The binder covers one face of a helix-turn-helix domain protein from Caldalkalibacillus thermarum, a surface formed by an arginine-rich helix near the start of the chain and by a later loop with its flanking helices. All structures and outcomes described here are computed, and none is measured.

Target sequence: MHIGRRMAMIRRSLGVSQEWVAKGIVSRSHYSNIENGRYMPAPDVLELIAKKLNVPDKYLIEHNVPDRKLCR

Starting design, a 77-residue minibinder: SEEEERRRELERLKRRSEREFREFGRIAEEHGDPRGVRLARNALKIAEEISSPEEMLEFLEITREIMSDEEKRILAQ

Predicted complex (target, then binder):
Amino acid sequence: MHIGRRMAMIRRSLGVSQEWVAKGIVSRSHYSNIENGRYMPAPDVLELIAKKLNVPDKYLIEHNVPDRKLCR
Amino acid sequence: SEEEERRRELERLKRRSEREFREFGRIAEEHGDPRGVRLARNALKIAEEISSPEEMLEFLEITREIMSDEEKRILAQ
Repeated sequence: MHIGRRMAMIRRSLGVSQEWVAKGIVSRSHYSNIENGRYMPAPDVLELIAKKLNVPDKYLIEHNVPDRKLCR
Repeated sequence: SEEEERRRELERLKRRSEREFREFGRIAEEHGDPRGVRLARNALKIAEEISSPEEMLEFLEITREIMSDEEKRILAQ
């Protein structure tokens, strides 16, 4: 499962909108493209999203995310 | 066949997930936690959409964590 799909499943489970998650991080349209697998989110963006969803970032960055030492 | 084995595994995971999600939903409803009830209902709907046993297992593992955290909040009240 790619990271954007994991994000979408977590967000939908929590019952929050794409706009709510994206606010203060990226545009809503950019967030939608991340969920659809069109972009790999930068590590700092991913951390902010995980914090917004109140889940450990480990569950977003399983095996589809670059090595942590390659973070921006 | 390998495809039949994957389909049986998917069905088995879906049945397990449904039992766990419904059980959590009962706990949340019993404790008057509408957030937990929504989480259970949403998780059940998402599980119906999953067509891969790997994705279903990943979703079950993620939702177990979220539901466990929610259950801790309920019991701390």

The binder meets this surface mainly through its second and third helices. Each trial mutates the baseline, the best design so far, and is compared with it.

## Trial 1: F59L

F59L is flagged as a possible loss of affinity. Phe59, in the binder's third helix, packs against the target's Met9, whereas leucine only grazes Met9 and Ser13. Binder Ile62 gains contact with Met9, but Ile50 loses it. The smaller side chain probably fills this space less well.

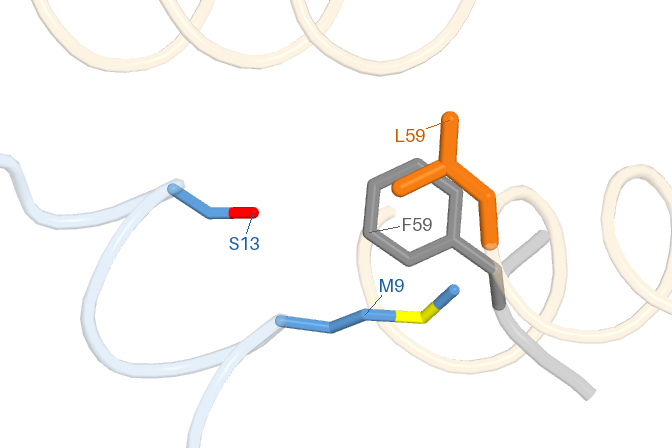
F59L beside target Met9 and Ser13, with the old side chain in gray, the new one in orange and target residues in blue. Throughout, dashed lines are the polar contacts of just the one model drawn; the discussion ignores those that don't recur across predictions.

## Trial 2: E49Q

As a variant of the baseline, E49Q is predicted to be a much weaker binder. Glu49, in the second helix, forms a salt bridge with the target's Arg12, which the neutral glutamine hardly reaches. Binder Ile50 also leaves target Met9, so the penalty need not come from charge alone.

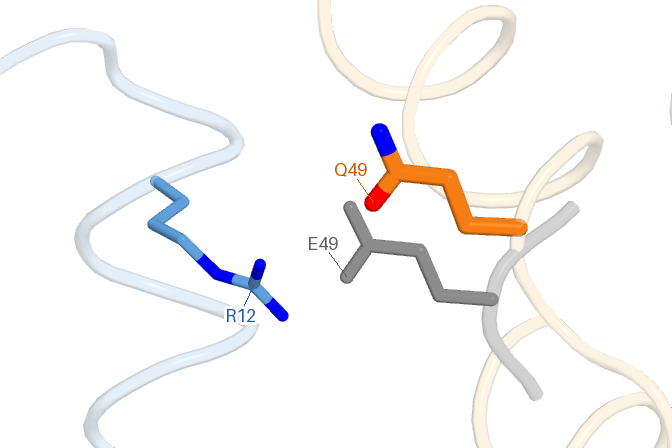
E49Q beside target Arg12.

## Trial 3: F59V, I66K and R73Y

All told, the variant with F59V, I66K and R73Y is expected to bind far more weakly. In the baseline's third helix, Phe59 rests on target Met9, Ile66 rests on Ile10 and Val55, and Arg73 brushes Asn54. The variant cannot be placed reliably. Shrinking one hydrophobic contact and charging another could both be costly, but the effects are inseparable.

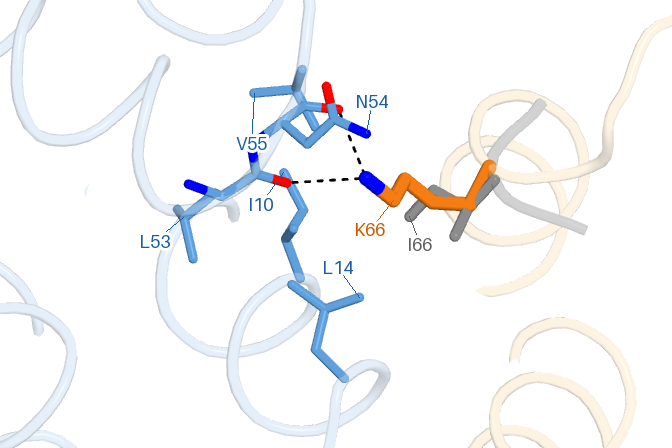
I66K with target Ile10, Leu14, Leu53, Asn54 and Val55.

## Trial 4: E49N

E49N yields a much looser binder in the model. The short asparagine gives up the salt bridge to target Arg12 and finds no lasting contact. Although binder Glu55 gains packing on Met9, Ile50 loses it, and Glu65 loses its hydrogen bond to target Tyr59, suggesting a wider disturbance.

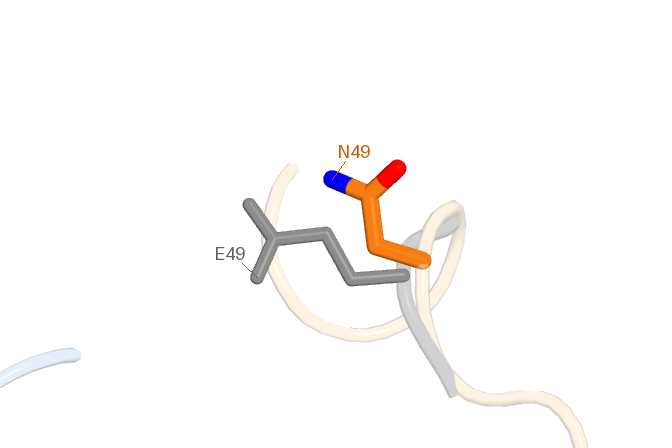
E49N, with the old binder laid onto the new pose and no target residue near enough to draw.

## Trial 5: L39R

The prediction flags L39R as a possible affinity loss. Leu39, in the second helix, packs on the target's Ser13; arginine instead hydrogen-bonds to Ser13 and lies against Leu14. These contacts do not explain the decline, though adding positive charge beside an arginine-rich helix may be unfavorable.

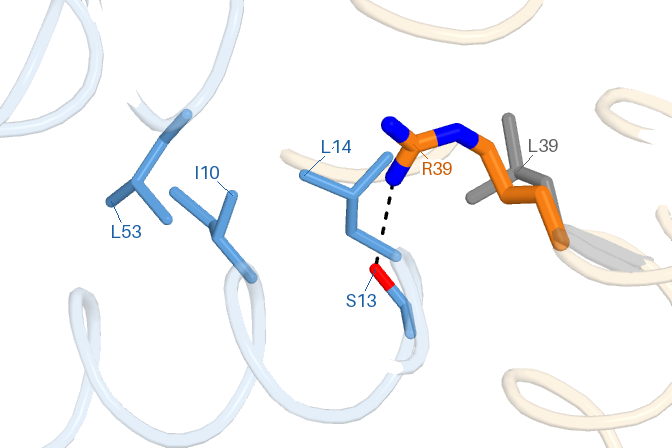
L39R with target Ile10, Ser13, Leu14 and Leu53, the old binder laid onto the new pose.

## Trial 6: E58T

Relative to the baseline, E58T is a weaker predicted binder. From the third helix, Glu58 packs on the target's Met1, forms a salt bridge with Arg6 and hydrogen-bonds to His63. Threonine keeps only the Met1 contact, presumably lacking the reach and charge for the others. Binder Glu65 also loses its hydrogen bond to target Tyr59.

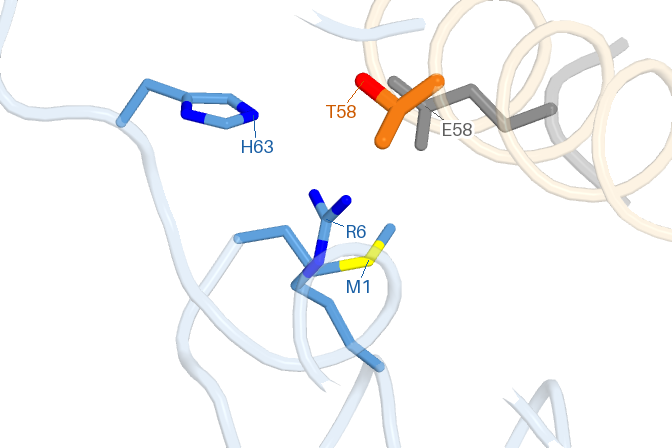
E58T with target Met1, Arg6 and His63.

## Trial 7: N42W

Overall, the N42W variant is computed to bind far more weakly. Asn42, in the second helix, hydrogen-bonds to the backbone of target Arg12 and Ser13 and packs on Ser13. With tryptophan, no dependable complex emerges. A bulky ring probably cannot reproduce the amide's close fit to the backbone.

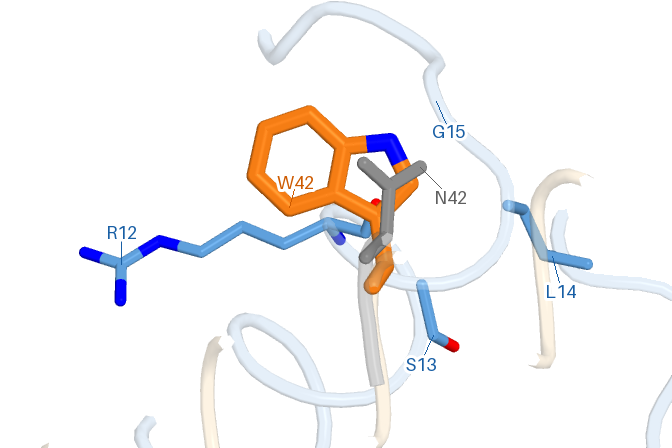
N42W with target Arg12, Ser13, Leu14 and Gly15.

## Trial 8: E58M

Applied to this binder, E58M loosens predicted binding. Methionine packs on target Met1 and Arg6 but forms neither the Arg6 salt bridge nor the His63 hydrogen bond, and binder Glu65 again loses its bond to target Tyr59. Since a long side chain fails as a short one does, the carboxylate seems to matter.

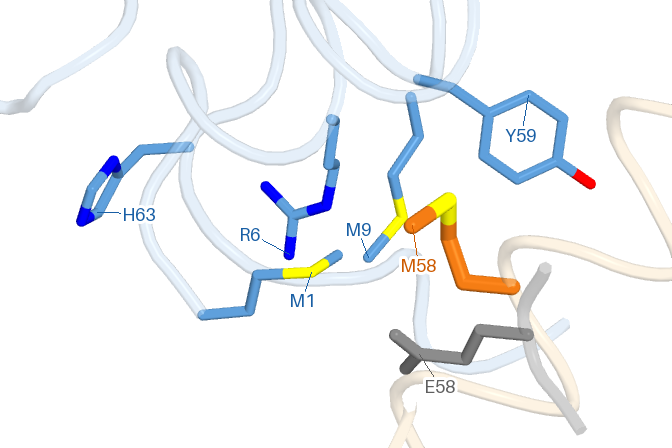
E58M with target Met1, Arg6, Met9, Tyr59 and His63.

## Trial 9: E55R

E55R is flagged for a large predicted loss of affinity. Glu55, early in the third helix, packs on the target's Met1 and Arg5 and forms a salt bridge with the latter. Reversing the charge leaves the binder's position uncertain, plausibly because attraction to Arg5 becomes repulsion.

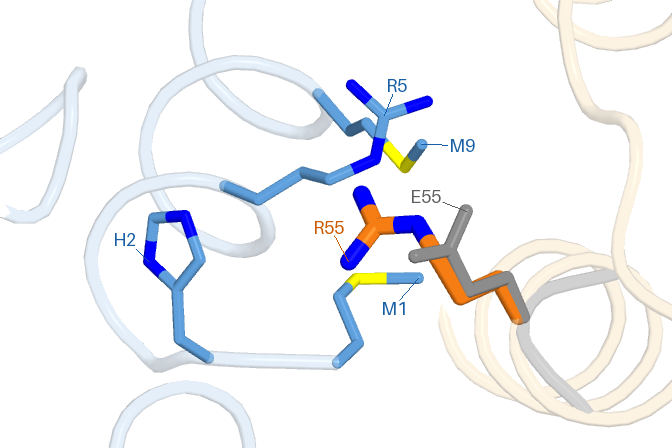
E55R with target Met1, His2, Arg5 and Met9, the variant laid onto the earlier design's pose.

## Trial 10: D69R

As a variant of the baseline, D69R is predicted to be a stronger binder. Asp69, late in the third helix, has no lasting contact with the target. The longer arginine reaches the target's loop and hydrogen-bonds to the backbone of Asn54, which likely accounts for the gain. D69R enters the baseline.

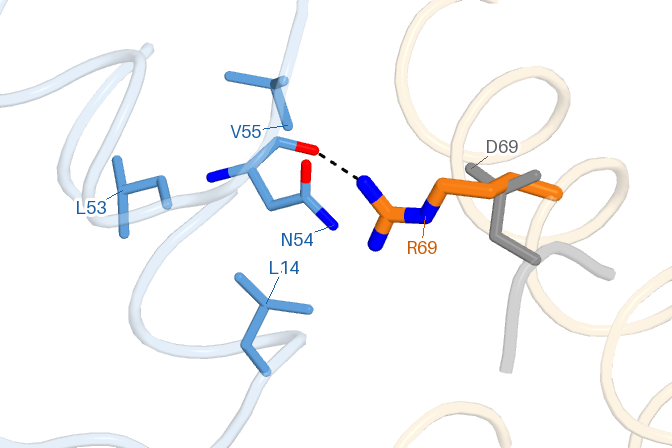
D69R with target Leu14, Leu53, Asn54 and Val55.

## Trial 11: E55K

All told, the E55K variant is expected to bind far more weakly. Lysine replaces the glutamate that pairs with target Arg5 and touches Met1, and the complex again cannot be modelled with confidence. Two different cations failing here supports charge repulsion as the cause.

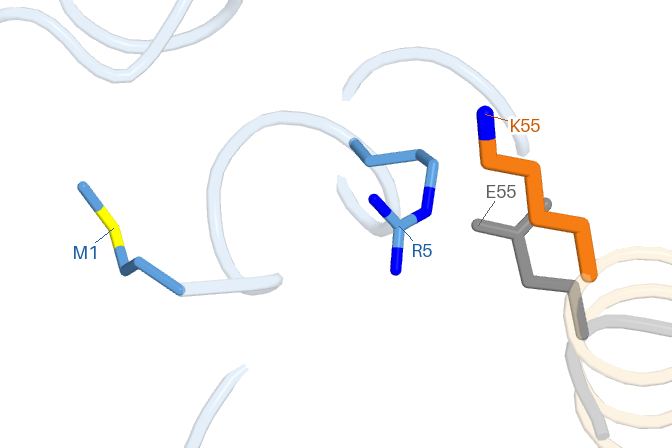
E55K with target Met1 and Arg5.

## Trial 12: F59H

F59H yields a looser binder in the prediction. Histidine still packs on target Met9, but binder Ile50 no longer does. Binder Glu65 loses its hydrogen bond to target Tyr59 while gaining contact with Pro56. A smaller, more polar ring may be a poorer partner for methionine.

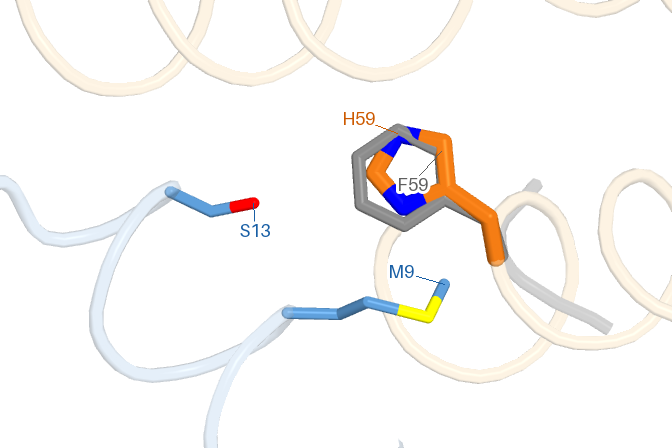
F59H with target Met9 and Ser13.

## Trial 13: E65Y

E65Y is flagged as a possible gain in affinity. Glu65, in the third helix, hydrogen-bonds to and packs on the target's Tyr59. Tyrosine gives up that bond but spreads across Val55, Pro56 and Tyr59, a largely nonpolar patch that appears to suit a broad ring. Binder Glu55 loses its packing on Arg5, though not the salt bridge. E65Y is carried forward.

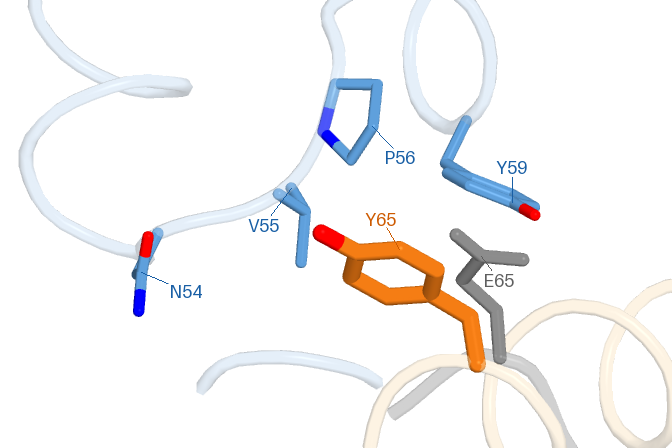
E65Y with target Asn54, Val55, Pro56 and Tyr59.

## Trial 14: N42D

Against the baseline, N42D is a much weaker predicted binder. No reliable pose remains, although aspartate nearly matches asparagine in shape. It lacks the amide's hydrogen-bond donor, and its charge would likely be unwelcome beside the backbone carbonyls of target Arg12 and Ser13.

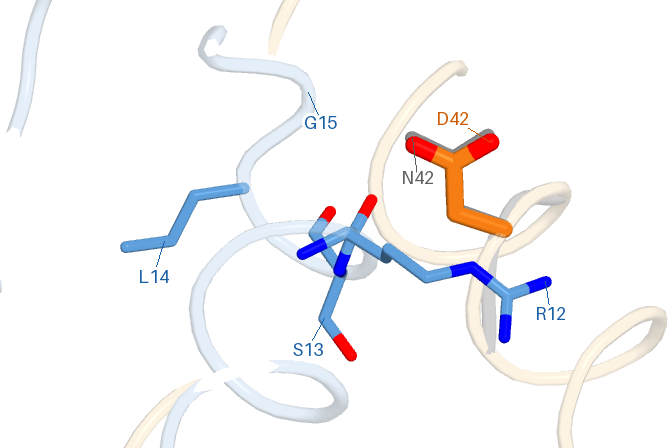
N42D with target Arg12, Ser13, Leu14 and Gly15, the variant laid onto the earlier design's pose.

## Trial 15: L39A, F59L and Y65I

Taken together, L39A, F59L and Y65I make predicted binding far weaker. Ala39 scarcely reaches target Ser13, Leu59 retains Met9, and Ile65 keeps Val55 and Tyr59 but misses Pro56. Other contacts shift, with binder Ile66 moving from Val55 to Leu14. All three side chains shrink, so reduced packing is a plausible cause, though their shares are unknown.

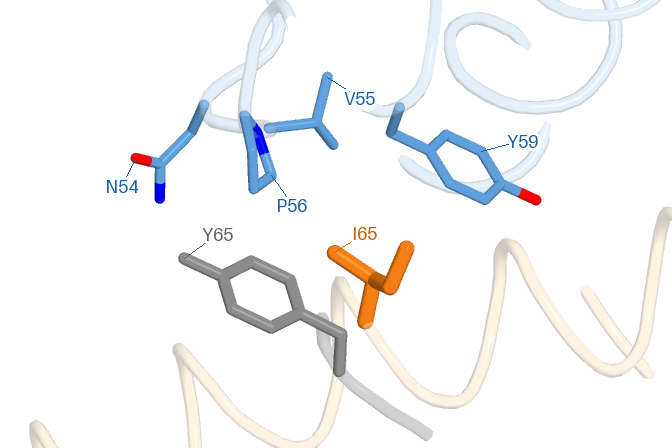
Y65I with target Asn54, Val55, Pro56 and Tyr59.

## Trial 16: F59Y, I62M and I66L

Applied together, F59Y, I62M and I66L yield a tighter predicted binder. The binder's new Tyr59 keeps the packing on target Met9 and adds a hydrogen bond to Ser13. Position 62 exchanges target Ile10 and Tyr59 for Met1 while retaining Arg6, and position 66 moves from Val55 to Ile10 and Leu14. Binder Glu58 and Arg69 gain hydrogen bonds to the backbone of Met1 and Leu53, respectively. The set seems to fit the target's first helix better, but no single mutation can be credited. All three join the baseline.

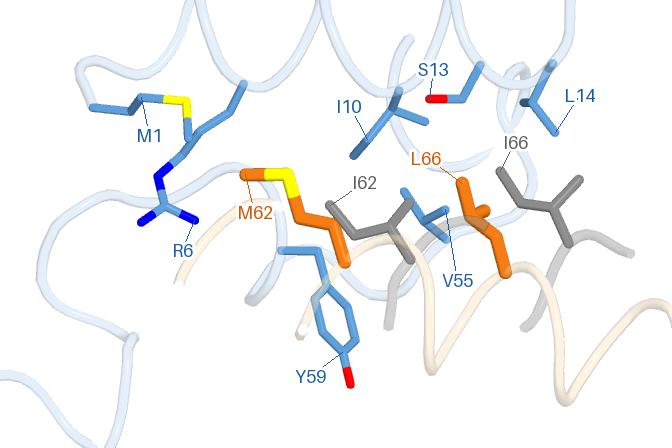
I62M and I66L with target Met1, Arg6, Ile10, Ser13, Leu14, Val55 and Tyr59.

## Trial 17: Y65I

Alone, Y65I is flagged for a large predicted loss of affinity. Isoleucine touches only the target's Tyr59, abandoning Val55 and Pro56, and binder Arg69 loses its bond to the Leu53 backbone. Hydrophobicity is apparently not enough without the ring's reach.

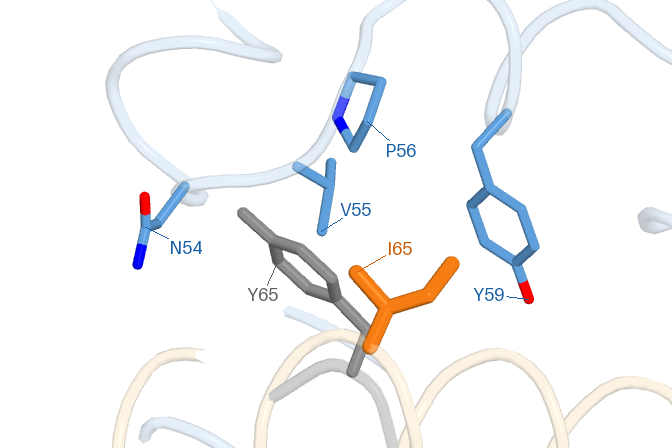
Y65I with target Asn54, Val55, Pro56 and Tyr59.

## Trial 18: E49R

As a variant of the baseline, E49R is predicted to bind about equally well, and it is not adopted. The salt bridge to target Arg12 disappears, and arginine finds no stable partner. That bridge therefore seems dispensable in this baseline. The contacts leave unexplained why glutamine and asparagine cost so much earlier, although only those two also dislodge binder Ile50 from Met9.

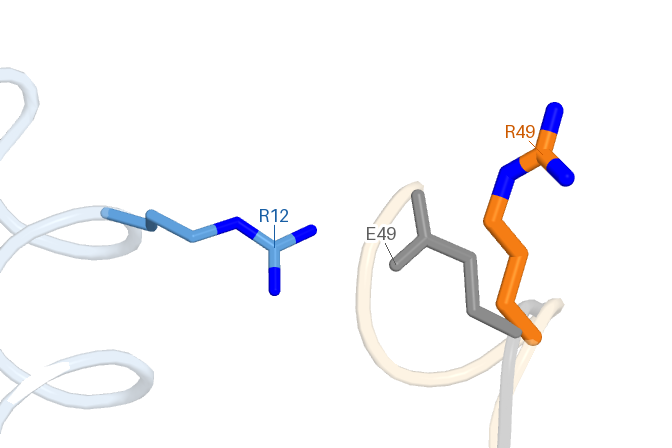
E49R beside target Arg12.

## Trial 19: L57R, E61K and Y65K

All told, the variant with L57R, E61K and Y65K is expected to bind more weakly. In the third helix, positions 57 and 61 lose faint contacts with target Asp67 and Tyr59, respectively, while Lys65 keeps Tyr59 but not Val55 or Pro56. Binder Met62 gains Met9, but Leu66 loses Leu14 and Glu58 its bond to the Met1 backbone. Either the missing ring or the added positive charge could contribute.

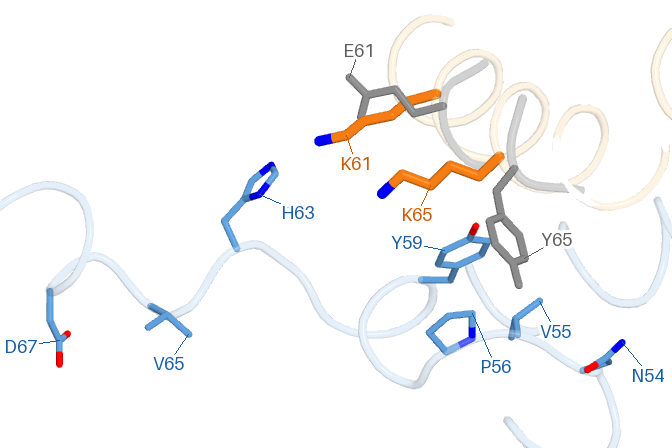
Y65K and E61K with target Asn54, Val55, Pro56, Tyr59, His63, Val65 and Asp67.

## The resulting design

The best design is that of trial 16, carrying F59Y, I62M, E65Y, I66L and D69R. It is predicted to bind far better than the starting design, and its interface is modelled with confidence.

Final sequence: SEEEERRRELERLKRRSEREFREFGRIAEEHGDPRGVRLARNALKIAEEISSPEEMLEYLEMTRYLMSREEKRILAQ

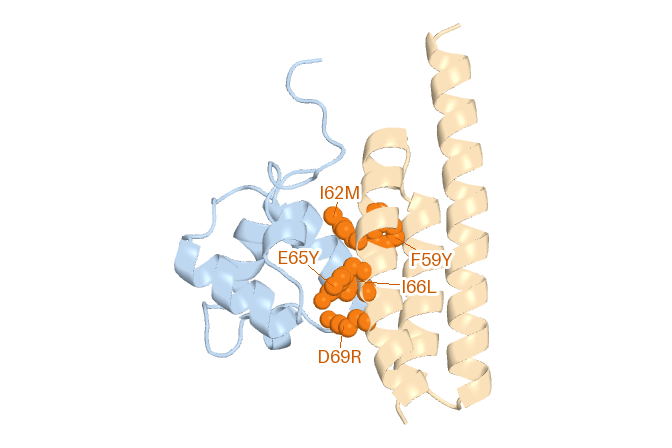
The final complex, with the target in pale blue, the binder in pale orange and side chains that differ from the start as orange spheres.

Along the target's first helix, the predictions favor glutamates at binder positions 55 and 58, facing Arg5 and Arg6, and asparagine at 42 against the backbone of Arg12 and Ser13. Between them, they favor a large aromatic residue at 59 over Met9 and hydrophobic residues at 62 and 66; tyrosine, methionine and leucine succeed there as a set. Binder Leu39, Ile46 and Ile50 complete the packing. At the target's loop, the predictions favor tyrosine at 65 across Val55, Pro56 and Tyr59, and arginine at 69 reaching the backbone of Leu53 and Asn54.

They disfavor positive charge at binder positions 39 and 55, neutral replacements at 58, a bulky or acidic residue at 42, and smaller side chains at 59 or 65. Position 49 is less clear: glutamate is retained and arginine tolerated, but the neutral amides are best avoided.